User: The target is a DUF7668 domain-containing protein from Pseudoalteromonas.

Target sequence: MKEKVSVVKDEYHQQKIPSIWRKTFEQIIESFVNQDYNLNEAIDSVGSISDSLASYIKENIEEFDETLVSLPQETWDTSVCQWMESYWEVLIDLYTLESGLCDLVLSIRVYERSESYYFEVQSLHIP

Starting minibinder: SERAQELLRRIEYYLNEADRVFRILRGGLAGSDLEAIQEIAGNLFVAQYLLAKLMREEAEAARRQ

The predicted pose of the binder on its target:
Amino acid sequence: MKEKVSVVKDEYHQQKIPSIWRKTFEQIIESFVNQDYNLNEAIDSVGSISDSLASYIKENIEEFDETLVSLPQETWDTSVCQWMESYWEVLIDLYTLESGLCDLVLSIRVYERSESYYFEVQSLHIP
Amino acid sequence: SERAQELLRRIEYYLNEADRVFRILRGGLAGSDLEAIQEIAGNLFVAQYLLAKLMREEAEAARRQ
């Protein structure tokens, strides 16, 4: 397996998304593309999404009124993360059929657990 | 442009929110200092993301796409 972007703990600079996290973000968006806003189809190392957050995400996508698509490789050129002393904040650029790159982002926190990572969806919205 | 003004307004929002919390911390108010620092850092992170987005969009506009 080829690693192109490493995990970095630098609280002063934004970083590219580590290669080892990218599959997880793709799986999260694929669930939302399939209208599974609660992540009922469990994703390894990803926390559940509460009913209130799932409703909020659904509303934001519906109000945007475009068709969310699977994450393309282009998202890794502009999506960013940053170390916040005990977790990373992450913003993933999203794409729609109608616009390509759009204003919606996936907001995630990533926690380090004993040599693995835990992913917690914070929001999907226009920041 | 109108788009540039929209993004600048969004950047201003997050910078103002970070500043608001920083003033509370400087005032010695109760609450978790870690949570307040994380909120400031989070807002600065979003502001920087939006600024980079604006710079890319302005560069694209200059190329007359």

Expert: All structures and binding effects here are computed, not measured.

User: What does Phe45Leu do to the binder?

Expert: Predicted binding is about the same, so the starting design remains the incumbent. Phe45, on helix 2, nestles against a broad target patch including Met84 and Leu91. Leucine keeps much of this but loses the target's Val80, Cys81 and Val90. New contacts from binder Leu34 and Gln38 may compensate.

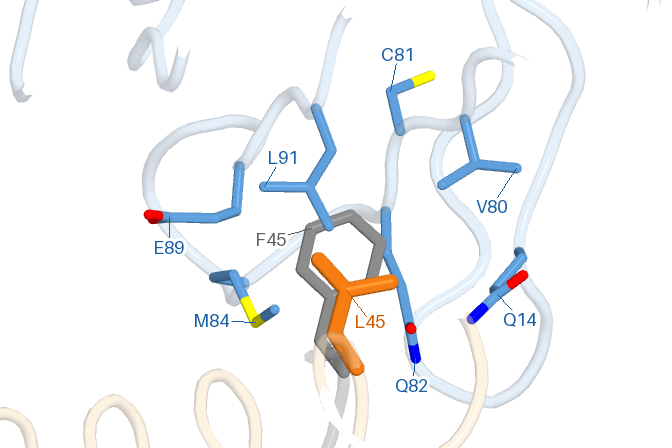
Phe45Leu, old side chain gray and new orange, with target residues including Val80, Met84 and Leu91 in blue. These views use one predicted model apiece and draw its polar contacts as dashes; the description keeps to bonds found in a majority of the models.

User: What about Lys53Ile?

Expert: It is expected to reduce affinity. Lys53, on helix 2, forms a salt bridge with target Asp103, whereas uncharged isoleucine finds no lasting partner.

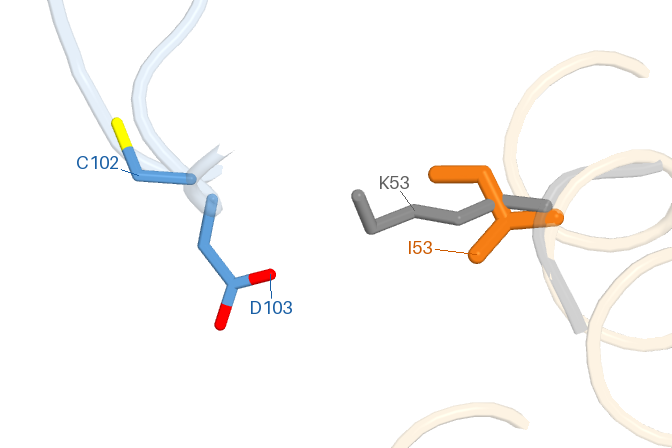
Lys53Ile beside target Cys102 and Asp103.

User: And Tyr14Val, on helix 1?

Expert: Computed binding is essentially unchanged. Valine gives up the ring's contact with target Pro127, and binder Arg10 loses its hydrogen bond to that residue, so both seem dispensable here.

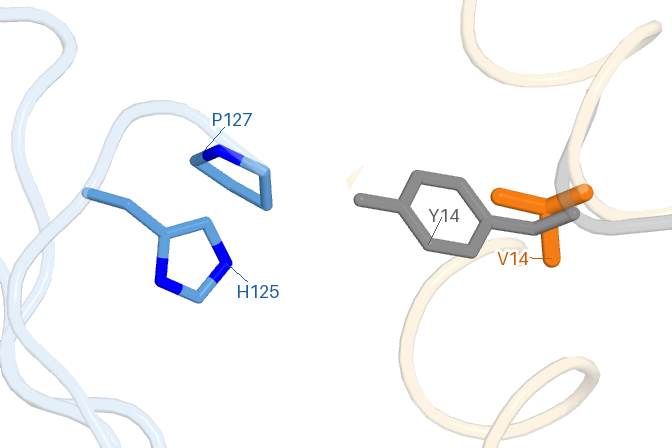
Tyr14Val with target His125 and Pro127.

User: How does Glu2Pro fare?

Expert: It comes out ahead in the prediction and becomes the incumbent. Neither residue steadily touches the target, but binder Leu34 now meets target Glu85, and binder Gln38 hydrogen-bonds to target Ser86. Proline may suit the start of helix 1, though no direct contact explains the gain.

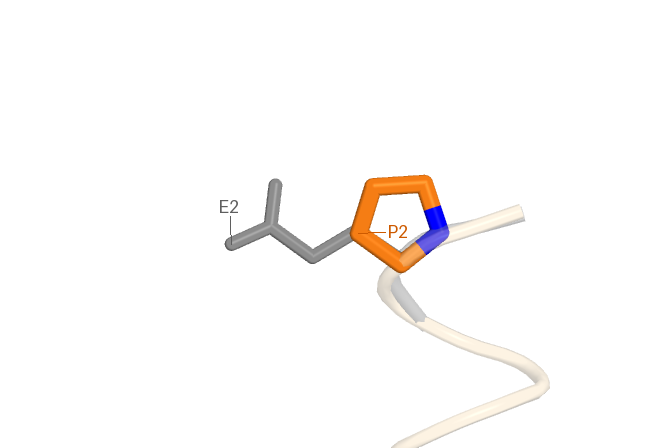
Glu2Pro, with no target residue near enough to draw.

User: Arg10Lys together with Arg56Lys?

Expert: Computed binding goes down sharply. On helix 1, Lys10 loses arginine's hydrogen bonds to the backbone of target Ile126 and Pro127. On helix 2, Lys56 only grazes target Thr78, where arginine rested. Keeping the charges is apparently insufficient, though neither mutation can be singled out.

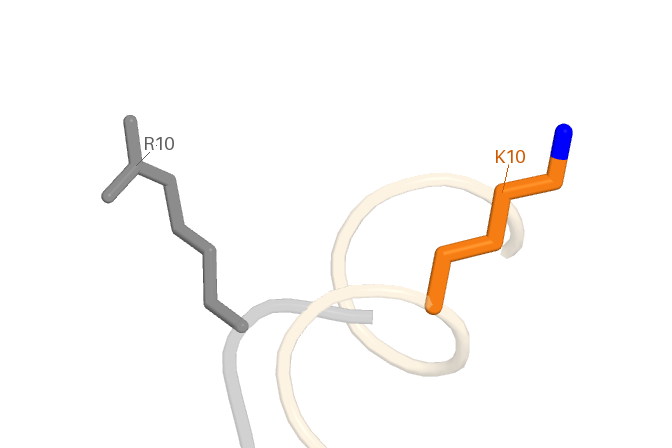
Arg10Lys, with the old binder laid onto the new pose and no target residue near enough to draw.

User: Arg3Lys with Arg56Val?

Expert: This mutant is a far poorer predicted binder. Position 3, on helix 1, loses its salt bridge to target Asp103, and the short valine loses target Thr78. Either loss could contribute.

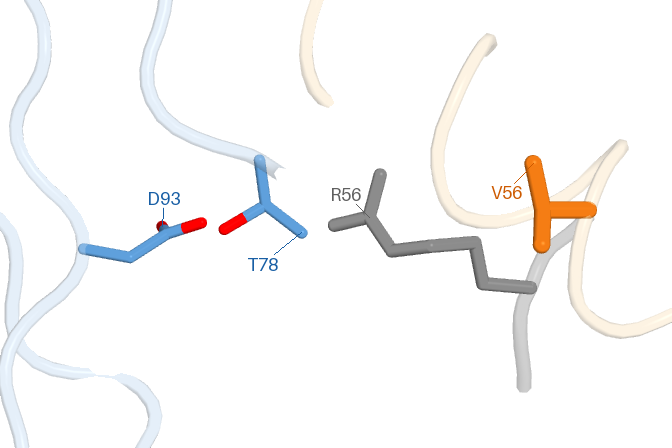
Arg56Val near target Thr78 and Asp93.

User: And Arg3Lys with Gln38Arg?

Expert: The pair is expected to enhance affinity, and both join Pro2 in the incumbent. This time Lys3 keeps the bridge to target Asp103. Arg38, on helix 2, engages the target as glutamine did, hydrogen-bonding to Ser86 and the Met84 backbone and lying against Tyr87. These contacts leave the gain unexplained, although a positive charge may suit nearby target Glu85.

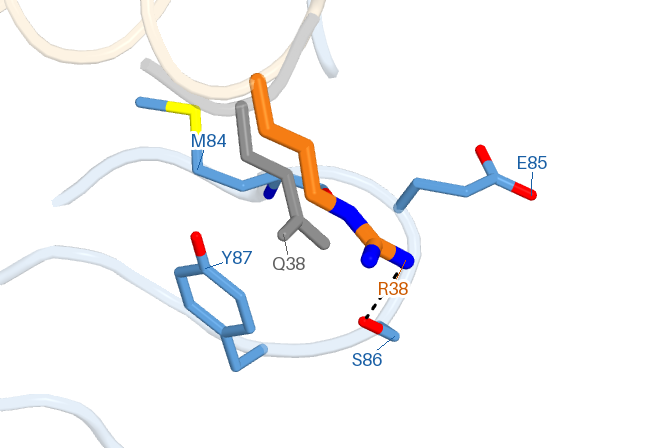
Gln38Arg with target Met84, Glu85, Ser86 and Tyr87.

User: What happens with Phe22Tyr and Arg38Gln?

Expert: The mutant comes out far behind in the prediction. Gln38 still touches target Tyr87 but lacks both of arginine's hydrogen bonds. Position 22, on helix 1, has no stable target contact either way, which suggests, without isolating it, that position 38 is responsible.

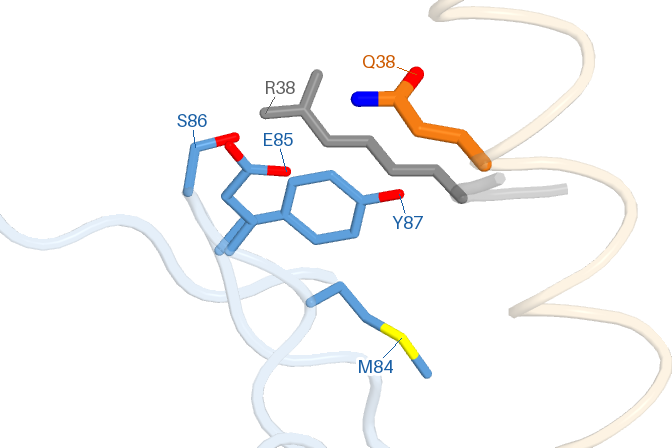
Arg38Gln beside target residues Met84 through Tyr87.

User: Phe45Tyr with Lys53His?

Expert: It is markedly inferior by the score. Tyr45 adds hydrogen bonds to the target backbone at Val80, Cys81 and Glu89, while His53 trades the salt bridge with target Asp103 for a hydrogen bond to target Asp93. Burying a hydroxyl, losing the charge pair, or both may outweigh the new bonds.

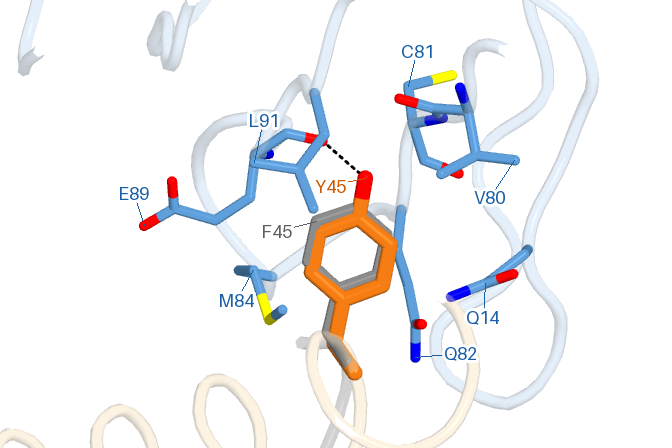
Phe45Tyr among target residues including Val80, Cys81 and Glu89.

User: Phe45Asp with Tyr49Phe?

Expert: Computed binding drops steeply, and the binder cannot be placed reliably, so its new contacts are unknown. In the incumbent, both helix 2 rings lie against target Val80 and Leu91. Aspartate's charge plausibly suits that nonpolar surface badly, but the two effects are not separated.

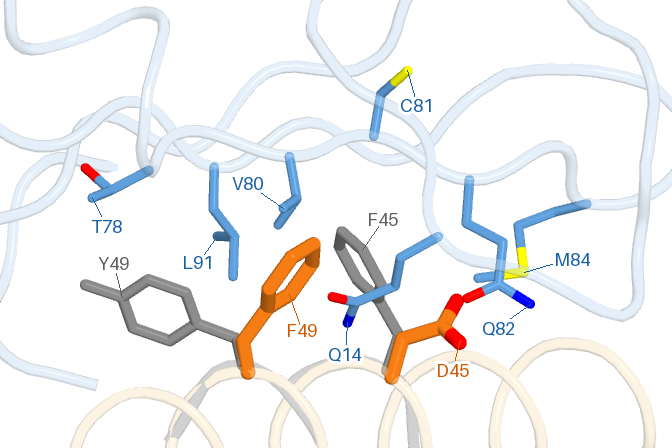
Phe45Asp and Tyr49Phe laid onto the earlier pose, near target Val80, Met84 and Leu91.

User: What does Arg10Tyr do?

Expert: It gives a poorer predicted binder. Tyrosine leans on target Ile126 instead of hydrogen-bonding to the backbone of target Pro127. Binder Tyr49 and Leu50 also lose Pro127, which may outweigh new links from binder Tyr14 to that residue and from binder Arg38 to target Glu85.

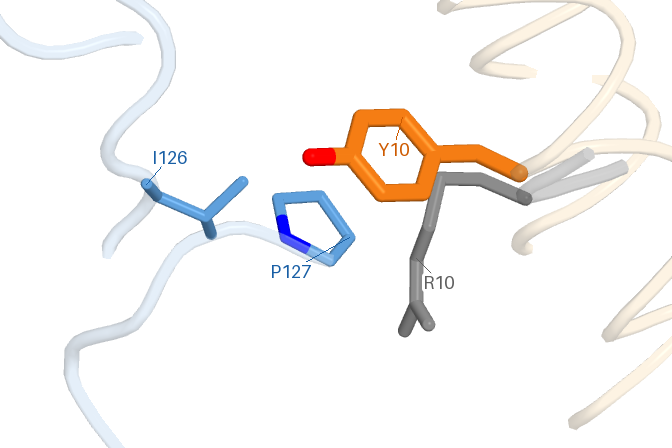
Arg10Tyr with target Ile126 and Pro127.

User: And Phe45Gln?

Expert: It is expected to reduce affinity. Glutamine gains a hydrogen bond to the backbone of target Glu89 but loses the target's Val80, Cys81, Gln82 and Val90. Leucine shed three of those without a penalty, suggesting that nonpolar character matters more here than a ring.

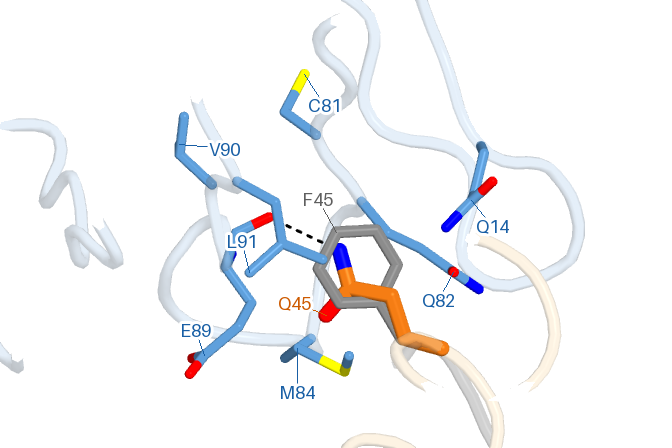
Phe45Gln amid target residues including Gln82, Met84 and Glu89.

User: Val46Ala with Tyr49Phe?

Expert: This mutant falls far behind in the prediction. On helix 2, Val46 brushes target Leu91 and Pro127, and alanine brushes only Leu91. Phe49 loses target Pro127 and the hydrogen bond to target Asp93. The effects spread: binder Lys3 and Lys53 both leave target Asp103, the latter for Asp93, and binder Arg38 nears the like-charged target Arg109.

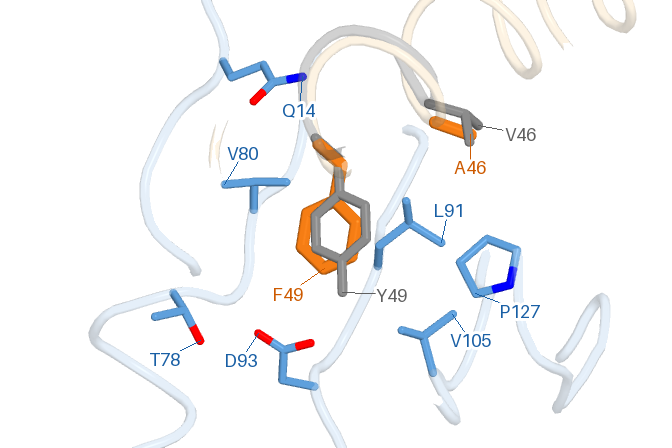
Val46Ala and Tyr49Phe near target Leu91, Asp93 and Pro127.

User: What about Tyr49Phe alone?

Expert: It is about level by the score, and the incumbent keeps tyrosine. The ring still covers the target's Val80, Leu91, Asp93 and Val105, so the hydroxyl's hydrogen bond seems optional. The earlier losses with Phe49 therefore probably reflect Phe45Asp and Val46Ala, each by itself or in combination with it.

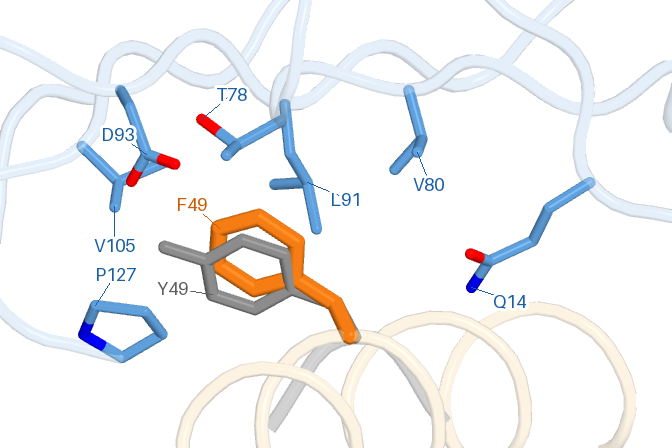
Tyr49Phe with target Val80, Leu91, Asp93 and Val105.

User: Val46Ala with Leu50Val?

Expert: Computed binding goes down a long way. Neither shortened helix 2 side chain stays in touch with the target, whereas Leu50 reached target Pro127. Binder Tyr49 also loses target Val80. Nonpolar bulk here may help seat the helix, though each mutation's share is unknown.

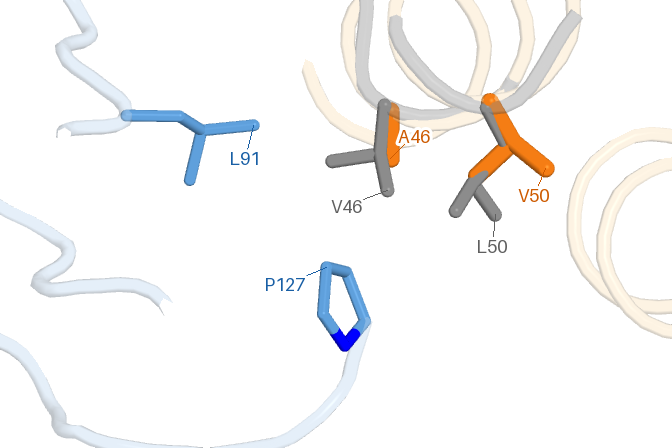
Val46Ala and Leu50Val beside target Leu91 and Pro127.

User: Arg38Gln by itself?

Expert: It is a much poorer predicted binder. Glutamine merely skims the target loop from Met84 to Tyr87, losing both hydrogen bonds. This isolates the value of Arg38, whose long, charged side chain probably holds the loop more consistently.

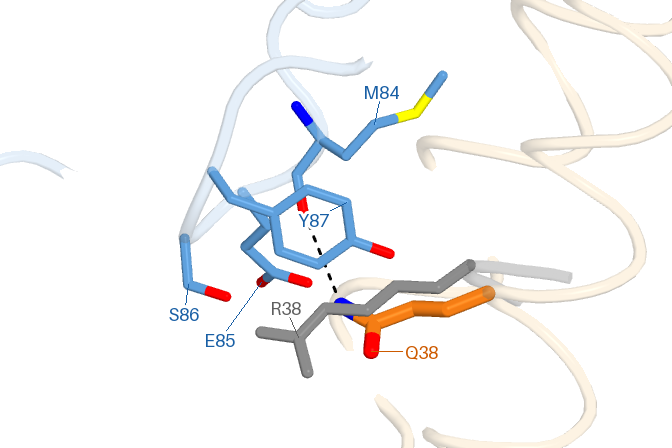
Arg38Gln with target Met84, Glu85, Ser86 and Tyr87.

User: And Lys3Arg?

Expert: It is superior by the score and becomes the incumbent. Both residues form a salt bridge with target Asp103, so the contacts do not explain the difference, although arginine's broader charged group may pair more readily with a carboxylate.

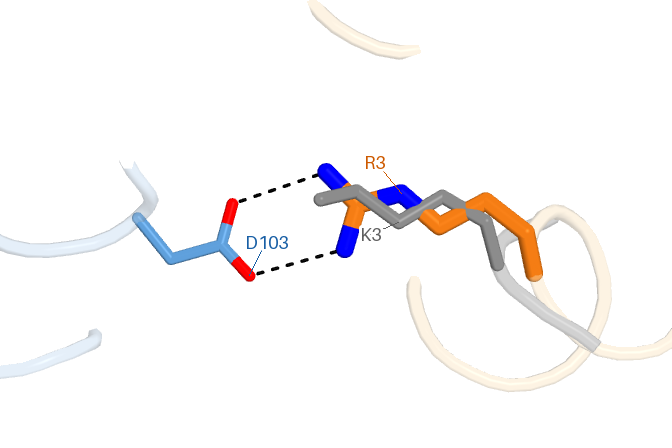
Lys3Arg beside target Asp103.

User: Which design is best overall?

Expert: The best predicted binder is this incumbent: SPRAQELLRRIEYYLNEADRVFRILRGGLAGSDLEAIREIAGNLFVAQYLLAKLMREEAEAARRQ

It carries Glu2Pro and Gln38Arg, with the original Arg3 restored. It comes out far ahead of the start in the prediction, and its interface is modelled with confidence.

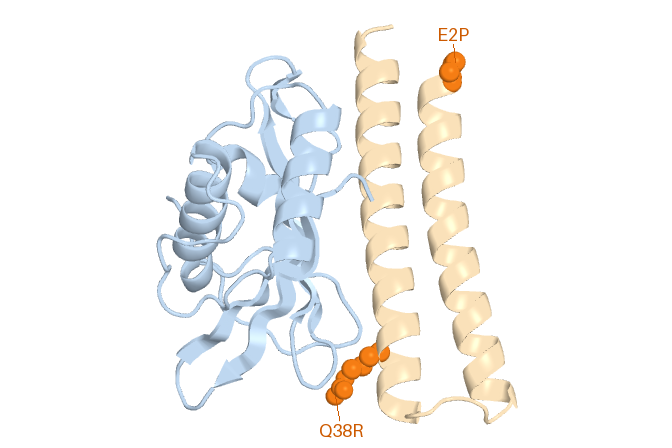
The final complex, target pale blue and binder pale orange, with the Glu2Pro and Gln38Arg side chains as orange spheres.

User: What does this target want from a binder?

Expert: The predictions favor a nonpolar center on helix 2, with Phe45 and Tyr49 covering the target strands around Val80 and Leu91. Leucine at 45 and phenylalanine at 49 are each tolerated. Binder Val46 and Leu50 appear to support this center, although that evidence comes from double mutants.

Around it, they favor long, positive binder side chains: Arg38 at the target loop containing Ser86, Arg3 and Lys53 at target Asp103, and Arg10 at the target's terminal Pro127. Binder Arg56 may also contribute, and Pro2 helps without a direct contact.

They argue against glutamine at 38 or 45, isoleucine at 53, tyrosine at 10 and lysine in place of Arg3. Less certainly, they also disfavor aspartate at 45 and smaller side chains at 46 and 50.